A helical surface that mixes exposed hydrophobic side chains with charged ones poses a double problem: a binder must cover the nonpolar patches without depriving nearby polar groups of water or another partner. The site studied here, on a DUF86 domain-containing protein from Bacteroidota, was of this kind, and the binder was a 124-residue nanobody. All structures and binding effects came from computation rather than measurement.

Target sequence: MSERNLSLLLTDIKVSIEKILEYTAGMTFESYEADSKTKDAVERNFEIIGEAASRITDDFKKLHPSVEWRIIKGLPEFYYSRIFWHQ

Starting nanobody: QVQLQESGGGLVQAGGSLRLSCATSTHLSSNYFVAWFRQAPGKEREFVAVLNLRGGRTDYANSVKNRFTISRDNAKNTVYLQMNSLKPEDTAVYYCAADQRPLRYLVSGLLDNWGQGTQVTVSS

This is the structural model for those sequences.
């Protein structure tokens, strides 16, 4: 895997995480569940993160501990449990 | 902007213990998390532990699980990292970070509110 390809994939992960956080800012679980457009946008960004992470080899993941790869693998489940703790 | 200050670092022999403190300039509401990261020379800043201030939920990097404990003093604006059974590979500058958006600690480059760091050196 080239450094350029890795950099692009890491950028996809970072940008998509920021989009998810921006799209859901200030929402409760109830408001999120009622907002099908926001739900679709969030799910799309989970797909982008998952695809990017699947293309990064384990050897390169070991070199980038700035990303918590264990949690990224199960990100949708982790995110829903985290964003709705306030409820 | 909440300000963070780490303390408690030092030199310790392998097998020893240290407790790091992360003091915040103001009370953190329960919608914050506080996380510890560490950075060895020439390496990226890596996740160590996180505490969600609502409910006290924690998570740890696999490399420190069962050896490190993150906790909060409810009477103080301080989060601790108790480090036991220290190894030479734990040698690093330790940073704390705080944020209201829990996904940000998954990629350290997304966090922008850090302390100045405290050096931990573990000798063999």
């Amino acid at each position: 895997m080239s450094e350029r390809n890795l950099s692009l994939l890491l950028t996809d992960i970072k940008v998509s995480i920021e989009k998810i956080l921006e799209y859901t800012a200030g929402m409760t679980f109830e408001s999120y569940e009622a907002d099908s457009k926001t739900k679709d946008a969030v799910e799309r960004n989970f797909e982008i993160i998952g695809e990017a992470a699947s293309r990064i080899t384990d050897d390169f993941k070991k070199l980038h501990p700035s990303v918590e790869w264990r949690i990224i693998k199960g990100l949708p489940e982790f995110y829903y449990s985290r964003i709705f703790w306030h409820q | 902007q909440v300000q963070l200050q780490e303390s408690g670092g030092g030199l310790v022999q392998a097998g020893g213990s240290l407790r790091l403190s992360c003091a915040t300039s103001t009370h953190l509401s329960s919608n914050y998390f506080v996380a510890w990261f560490r950075q060895a020379p020439g390496k990226e800043r890596e996740f160590v532990a996180v505490l969600n201030l609502r409910g006290g939920r924690t998570d740890y990097a696999n490399s420190v699980k069962n050896r490190f404990t993150i906790s909060r003093d409810n009477a103080k604006n301080t989060v601790y990292l108790q480090m036991n059974s220290l190894k030479p590979e734990d040698t690093a500058v330790y940073y704390c970070a705080a944020d209201q958006r829990p996904l940000r600690y998954l990629v350290s480059g997304l966090l922008d509110n850090w302390g100045q760091g405290t050096q931990v050196t573990v000798s063999s």

Numbering runs sequentially along each chain, without an antibody scheme. Initially, the binder's CDR3 loop lay against target residues including I17, L21, I71 and F78, while its framework met H64, P65, S66, E68 and R70. Each round made one substitution in the template, the best design so far.

## Round 1: R101->N

The predicted outcome of R101->N, in CDR3, was a gain of affinity. Arginine had packed against target L21 and hydrogen-bonded to its backbone; asparagine kept only the packing. Binder P102 gained target F78 and F84, and binder R57 reached I83. These contacts may have outweighed the loss of binder L103's packing with I17 and F78 and of binder R104's salt bridge to E18. The variant became the template.

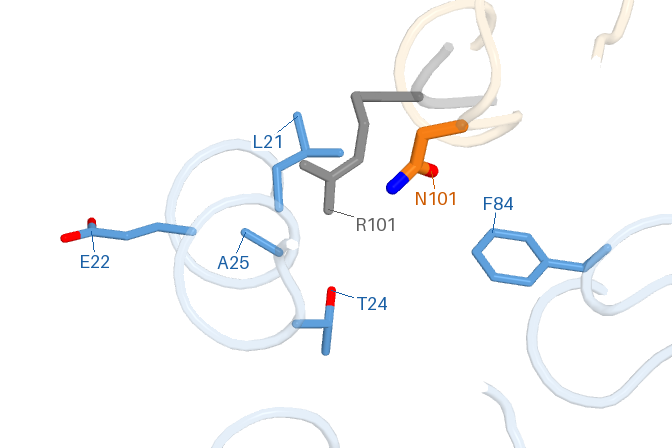
R101->N, with the old side chain gray, the new one orange, and target L21, E22, T24, A25 and F84 blue. These views use one predicted model apiece and draw its polar contacts as dashes; only those that persist from model to model count as bonds in the text.

## Round 2: L110->K

Carrying L110->K in CDR3, the binder was severely impaired in predicted binding relative to the template. Leucine had rested on target I17 and E18, whereas the variant could not be placed reliably. Although lysine might have paired with the glutamate, a charge against the isoleucine was probably too costly.

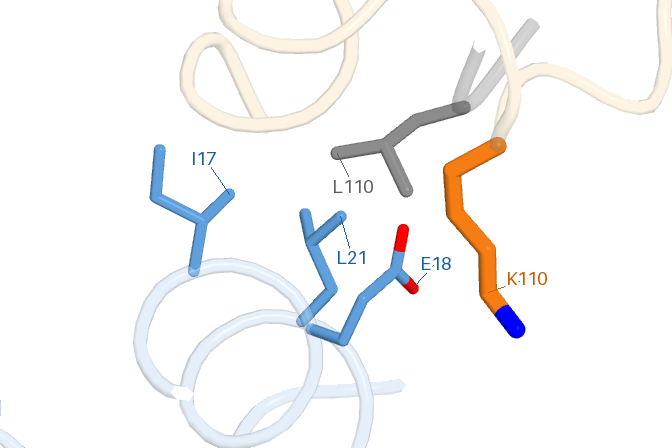
L110->K beside target I17, E18 and L21.

## Round 3: P102->N

The computed verdict on P102->N, in CDR3, was strongly detrimental. Proline had covered target F78 and F84; asparagine met I83 instead. Binder L103 recovered F78 but lost I20 and F84, and binder R104 regained its salt bridge to E18. A flexible, polar residue apparently replaced a rigid, nonpolar ring poorly.

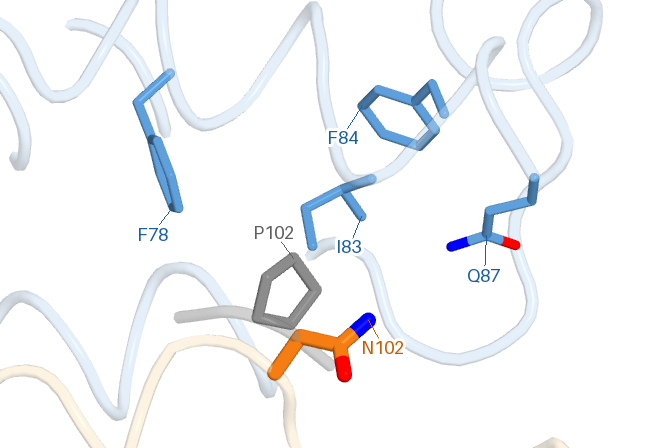
P102->N with target F78, I83, F84 and Q87.

## Round 4: S108->W

With S108->W in CDR3, the modelled complex appeared far less stable than the template's. Serine had shared a main-chain hydrogen bond with target S66, and no dependable arrangement emerged for tryptophan. Such a bond holds two backbones close, perhaps leaving no room for an indole.

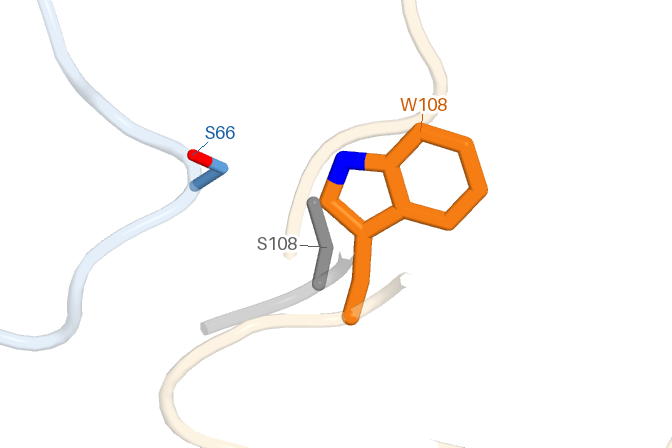
S108->W next to target S66.

## Round 5: V107->R

When V107->R was introduced into the template's CDR3, predicted binding declined sharply. Valine had nestled against target K14 and V67; the variant's position on the target was uncertain. Arginine plausibly brought both excess length and a positive charge beside the lysine.

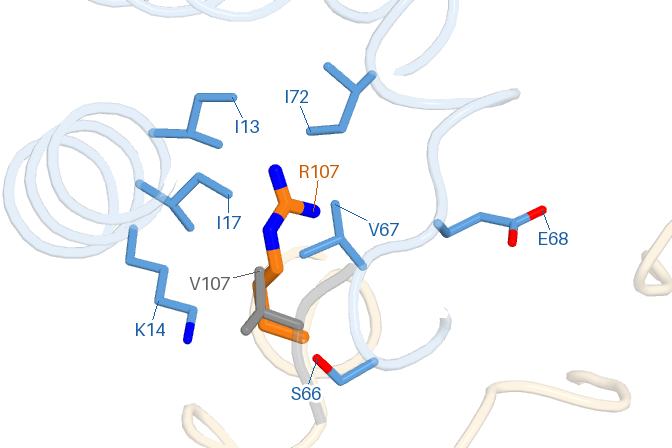
The V107->R variant laid onto the earlier design's pose, among target residues including K14, I17, V67 and E68.

## Round 6: R54->K

The predicted effect of R54->K, in CDR2, was essentially neutral. Lysine preserved arginine's packing against target H86 and added a hydrogen bond to its backbone. The two long, cationic side chains seemed interchangeable here, and the template kept arginine.

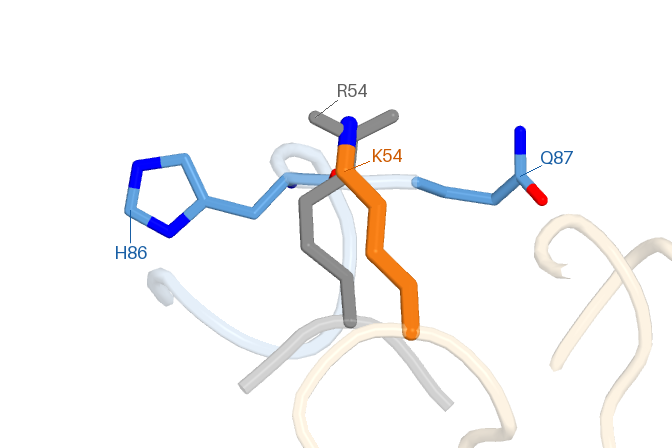
R54->K near target H86 and Q87.

## Round 7: P102->G

For P102->G, the prediction was a loss of affinity. Proline's packing with target F78 and F84 dwindled to glancing contact with F78 and I83, and binder L103 exchanged F84 for I17. New CDR2 contacts with target R82 and Q87 did not compensate. As with asparagine, losing the ring probably cost both nonpolar surface and loop rigidity.

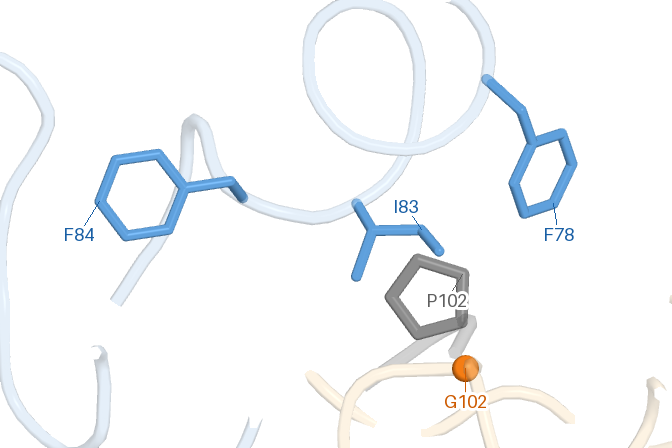
P102->G with target F78, I83 and F84.

## Round 8: R104->W

Bearing R104->W in CDR3, the nanobody was predicted to bind much more weakly than the template. Arginine had leaned on target L21, but the variant had no well-defined binding mode. A leucine neighbor might seem to suit tryptophan, so the contacts left this result unexplained.

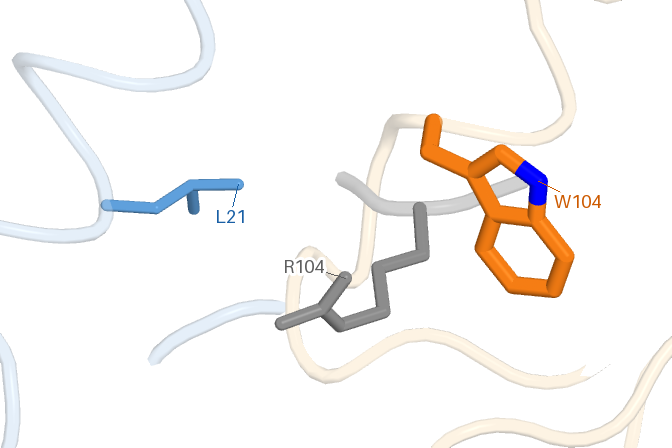
R104->W beside target L21.

## Round 9: S108->Y

The S108->Y substitution was computed to be highly detrimental. In place of serine's backbone pairing with target S66, there was no trustworthy placement of the binder. Tyrosine retained a hydroxyl yet fared like tryptophan, suggesting that bulk was the difficulty.

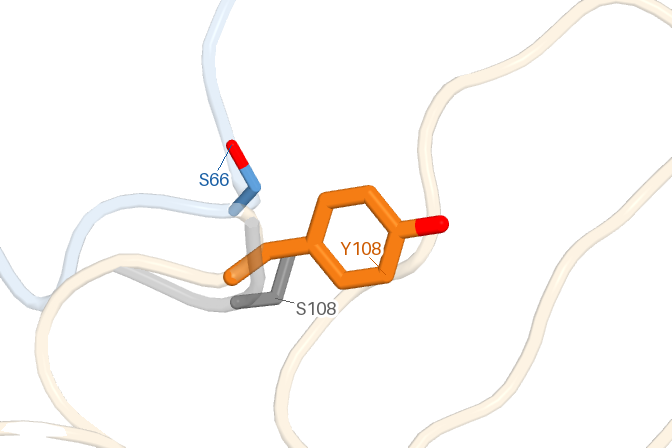
S108->Y next to target S66.

## Round 10: N52->P

Carrying N52->P in CDR2, the modelled complex appeared more stable than the template's. Asparagine had hydrogen-bonded to the backbone of target I83, whereas proline made no lasting target contact. Binder Y105 gained packing with F78, while binder P102 and L103 left F84 and binder R57 left I83. The benefit was presumably indirect, perhaps through a stiffer CDR2. This variant, which retained N101, became the template.

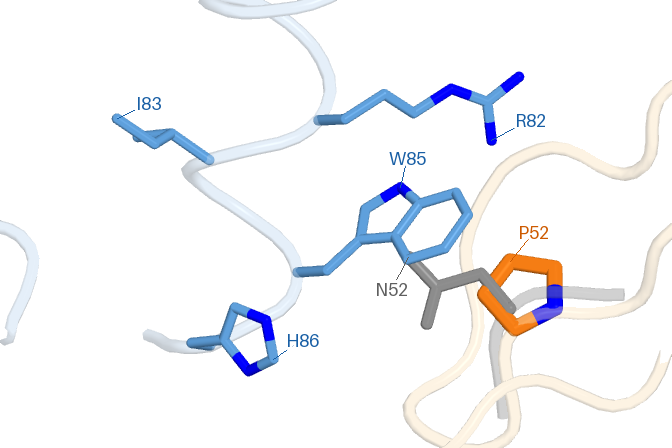
N52->P with target R82, I83, W85 and H86.

## Round 11: V107->F

When V107->F entered the new template, predicted binding declined. Phenylalanine kept valine's contacts with target K14 and V67 and also reached L10, while binder Y105 gained I71. The added contacts did not explain the decline, though together with the arginine result it suggested a space suited to a compact side chain.

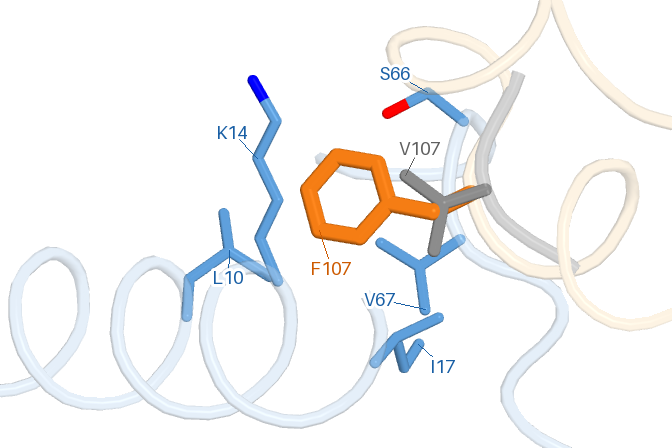
V107->F among target L10, K14, I17, S66 and V67.

## Round 12: Y105->F

Judged against the template, Y105->F in CDR3 reduced computed binding. Tyrosine had lain against target F78, but phenylalanine found no consistent partner. Since the two differ only by a hydroxyl, that group may have helped to position the ring.

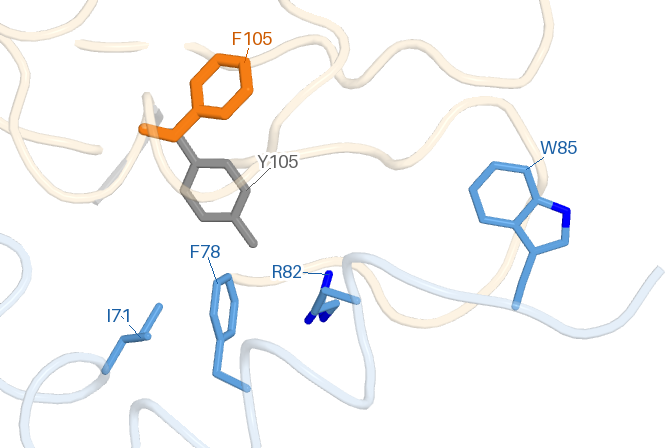
Y105->F with target I71, F78, R82 and W85.

## Round 13: L111->F

A loss of affinity was predicted for L111->F, in CDR3. Neither residue touched the target persistently, so the interface offered no explanation. The larger ring may have disturbed the loop's own packing.

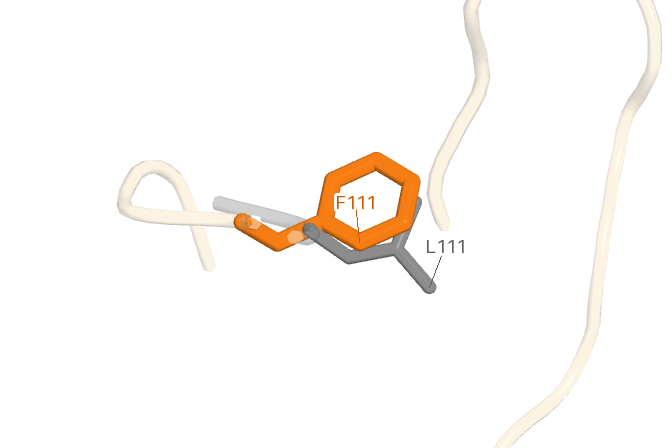
L111->F, with no target residue near enough to be drawn.

## Round 14: Y105->L

With Y105->L, the binder's predicted binding was greatly impaired. Leucine gave up tyrosine's contact with target F78 and only grazed E68. Binder L106 shifted from F78 to I17 and L75, and binder Y60 lost its backbone hydrogen bond to R70. Hydrophobicity alone seemed insufficient to hold this region in place.

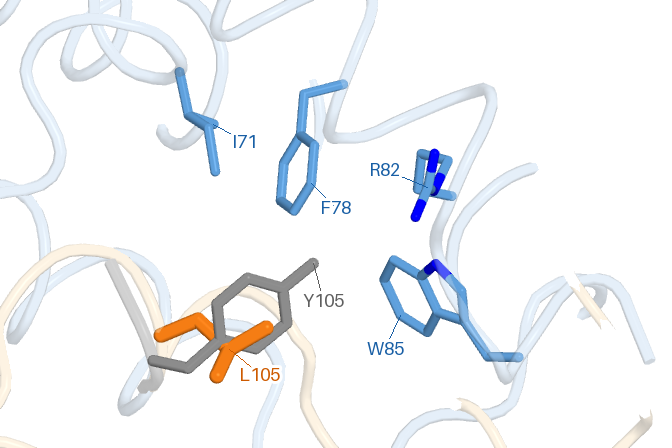
Y105->L near target I71, F78, R82 and W85.

## Round 15: Y105->D

The modelled verdict on Y105->D was severely detrimental. Tyrosine's packing with target F78 gave way to a complex of uncertain geometry. A short carboxylate offers little to an aromatic partner and is costly to remove from water, which probably contributed.

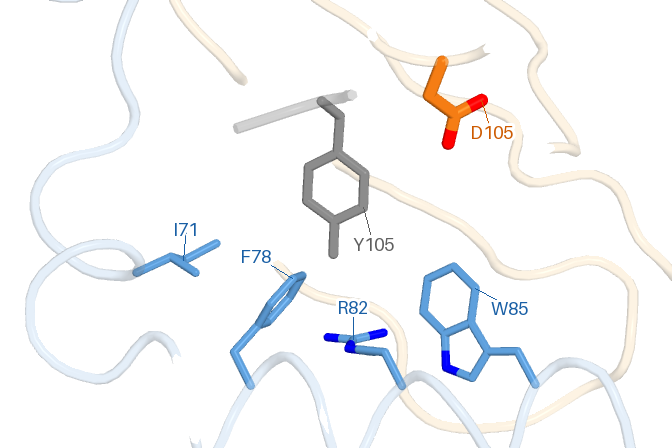
The Y105->D variant laid onto the earlier design's pose, with target I71, F78, R82 and W85.

## Round 16: N31->Y

With N31->Y in CDR1, the computed complex appeared much less stable than the template's. Neither side chain engaged the target steadily. Binder Y105 gained I71, but binder E44 lost its bond to the S66 backbone, binder Y60 its bond to R70, and binder P102 its contact with F78. The effect may have travelled through the neighboring loops.

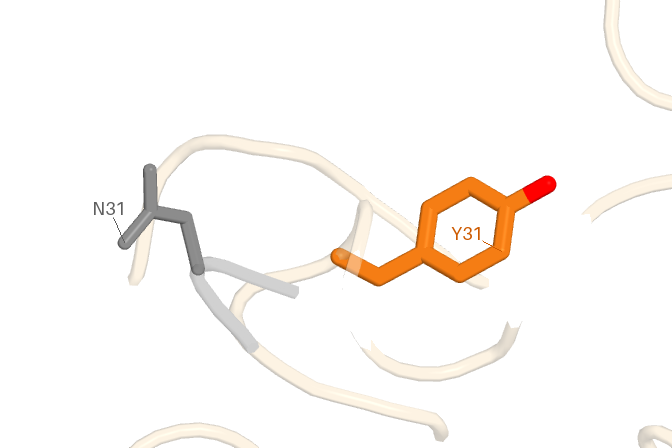
N31->Y, with the old binder laid onto the new pose and no target residue close enough to be drawn.

## The resulting design

The best design combined R101->N and N52->P. Its interface was confidently modelled, and its predicted binding was far better than that of the starting nanobody.

Final sequence: QVQLQESGGGLVQAGGSLRLSCATSTHLSSNYFVAWFRQAPGKEREFVAVLPLRGGRTDYANSVKNRFTISRDNAKNTVYLQMNSLKPEDTAVYYCAADQNPLRYLVSGLLDNWGQGTQVTVSS

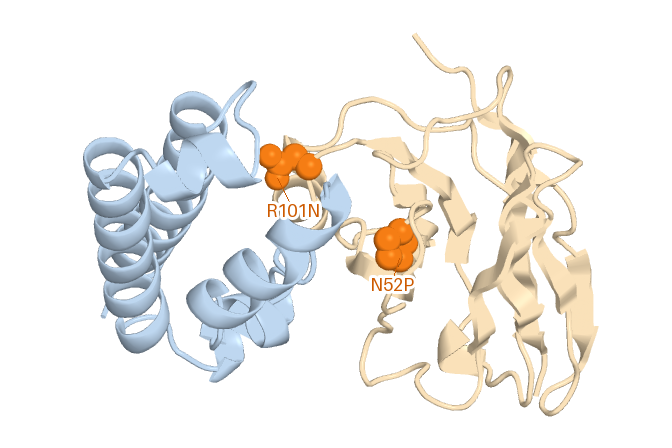
The whole final complex, with the target pale blue, the binder pale orange, and the side chains from R101->N and N52->P as orange spheres.

The predictions favored a CDR3 that spread nonpolar surface over the target's helices. Binder P102, Y105 and L106 gathered around target F78; binder N101, L103 and R104 covered L21; and binder L110 lay over I17 and E18. Polar contacts accompanied this packing: the backbones of binder L106 and S108 paired with target E68 and S66, framework E44 bonded to H64 and S66, and framework D59 and Y60 held R70. In CDR2, R54 met target W85 and H86, and R57 bonded through its backbone to target R82.

Among the binder residues tested, the predictions preferred proline at 52 and 102, asparagine at 101, tyrosine with both ring and hydroxyl at 105, compact valine at 107, small serine at 108 and nonpolar leucine at 110, with either arginine or lysine at 54. They disfavored the charges tried at 105, 107 and 110, and the aromatic replacements at 31, 104, 107, 108 and 111, even where these added contacts or had no steady contact with the target.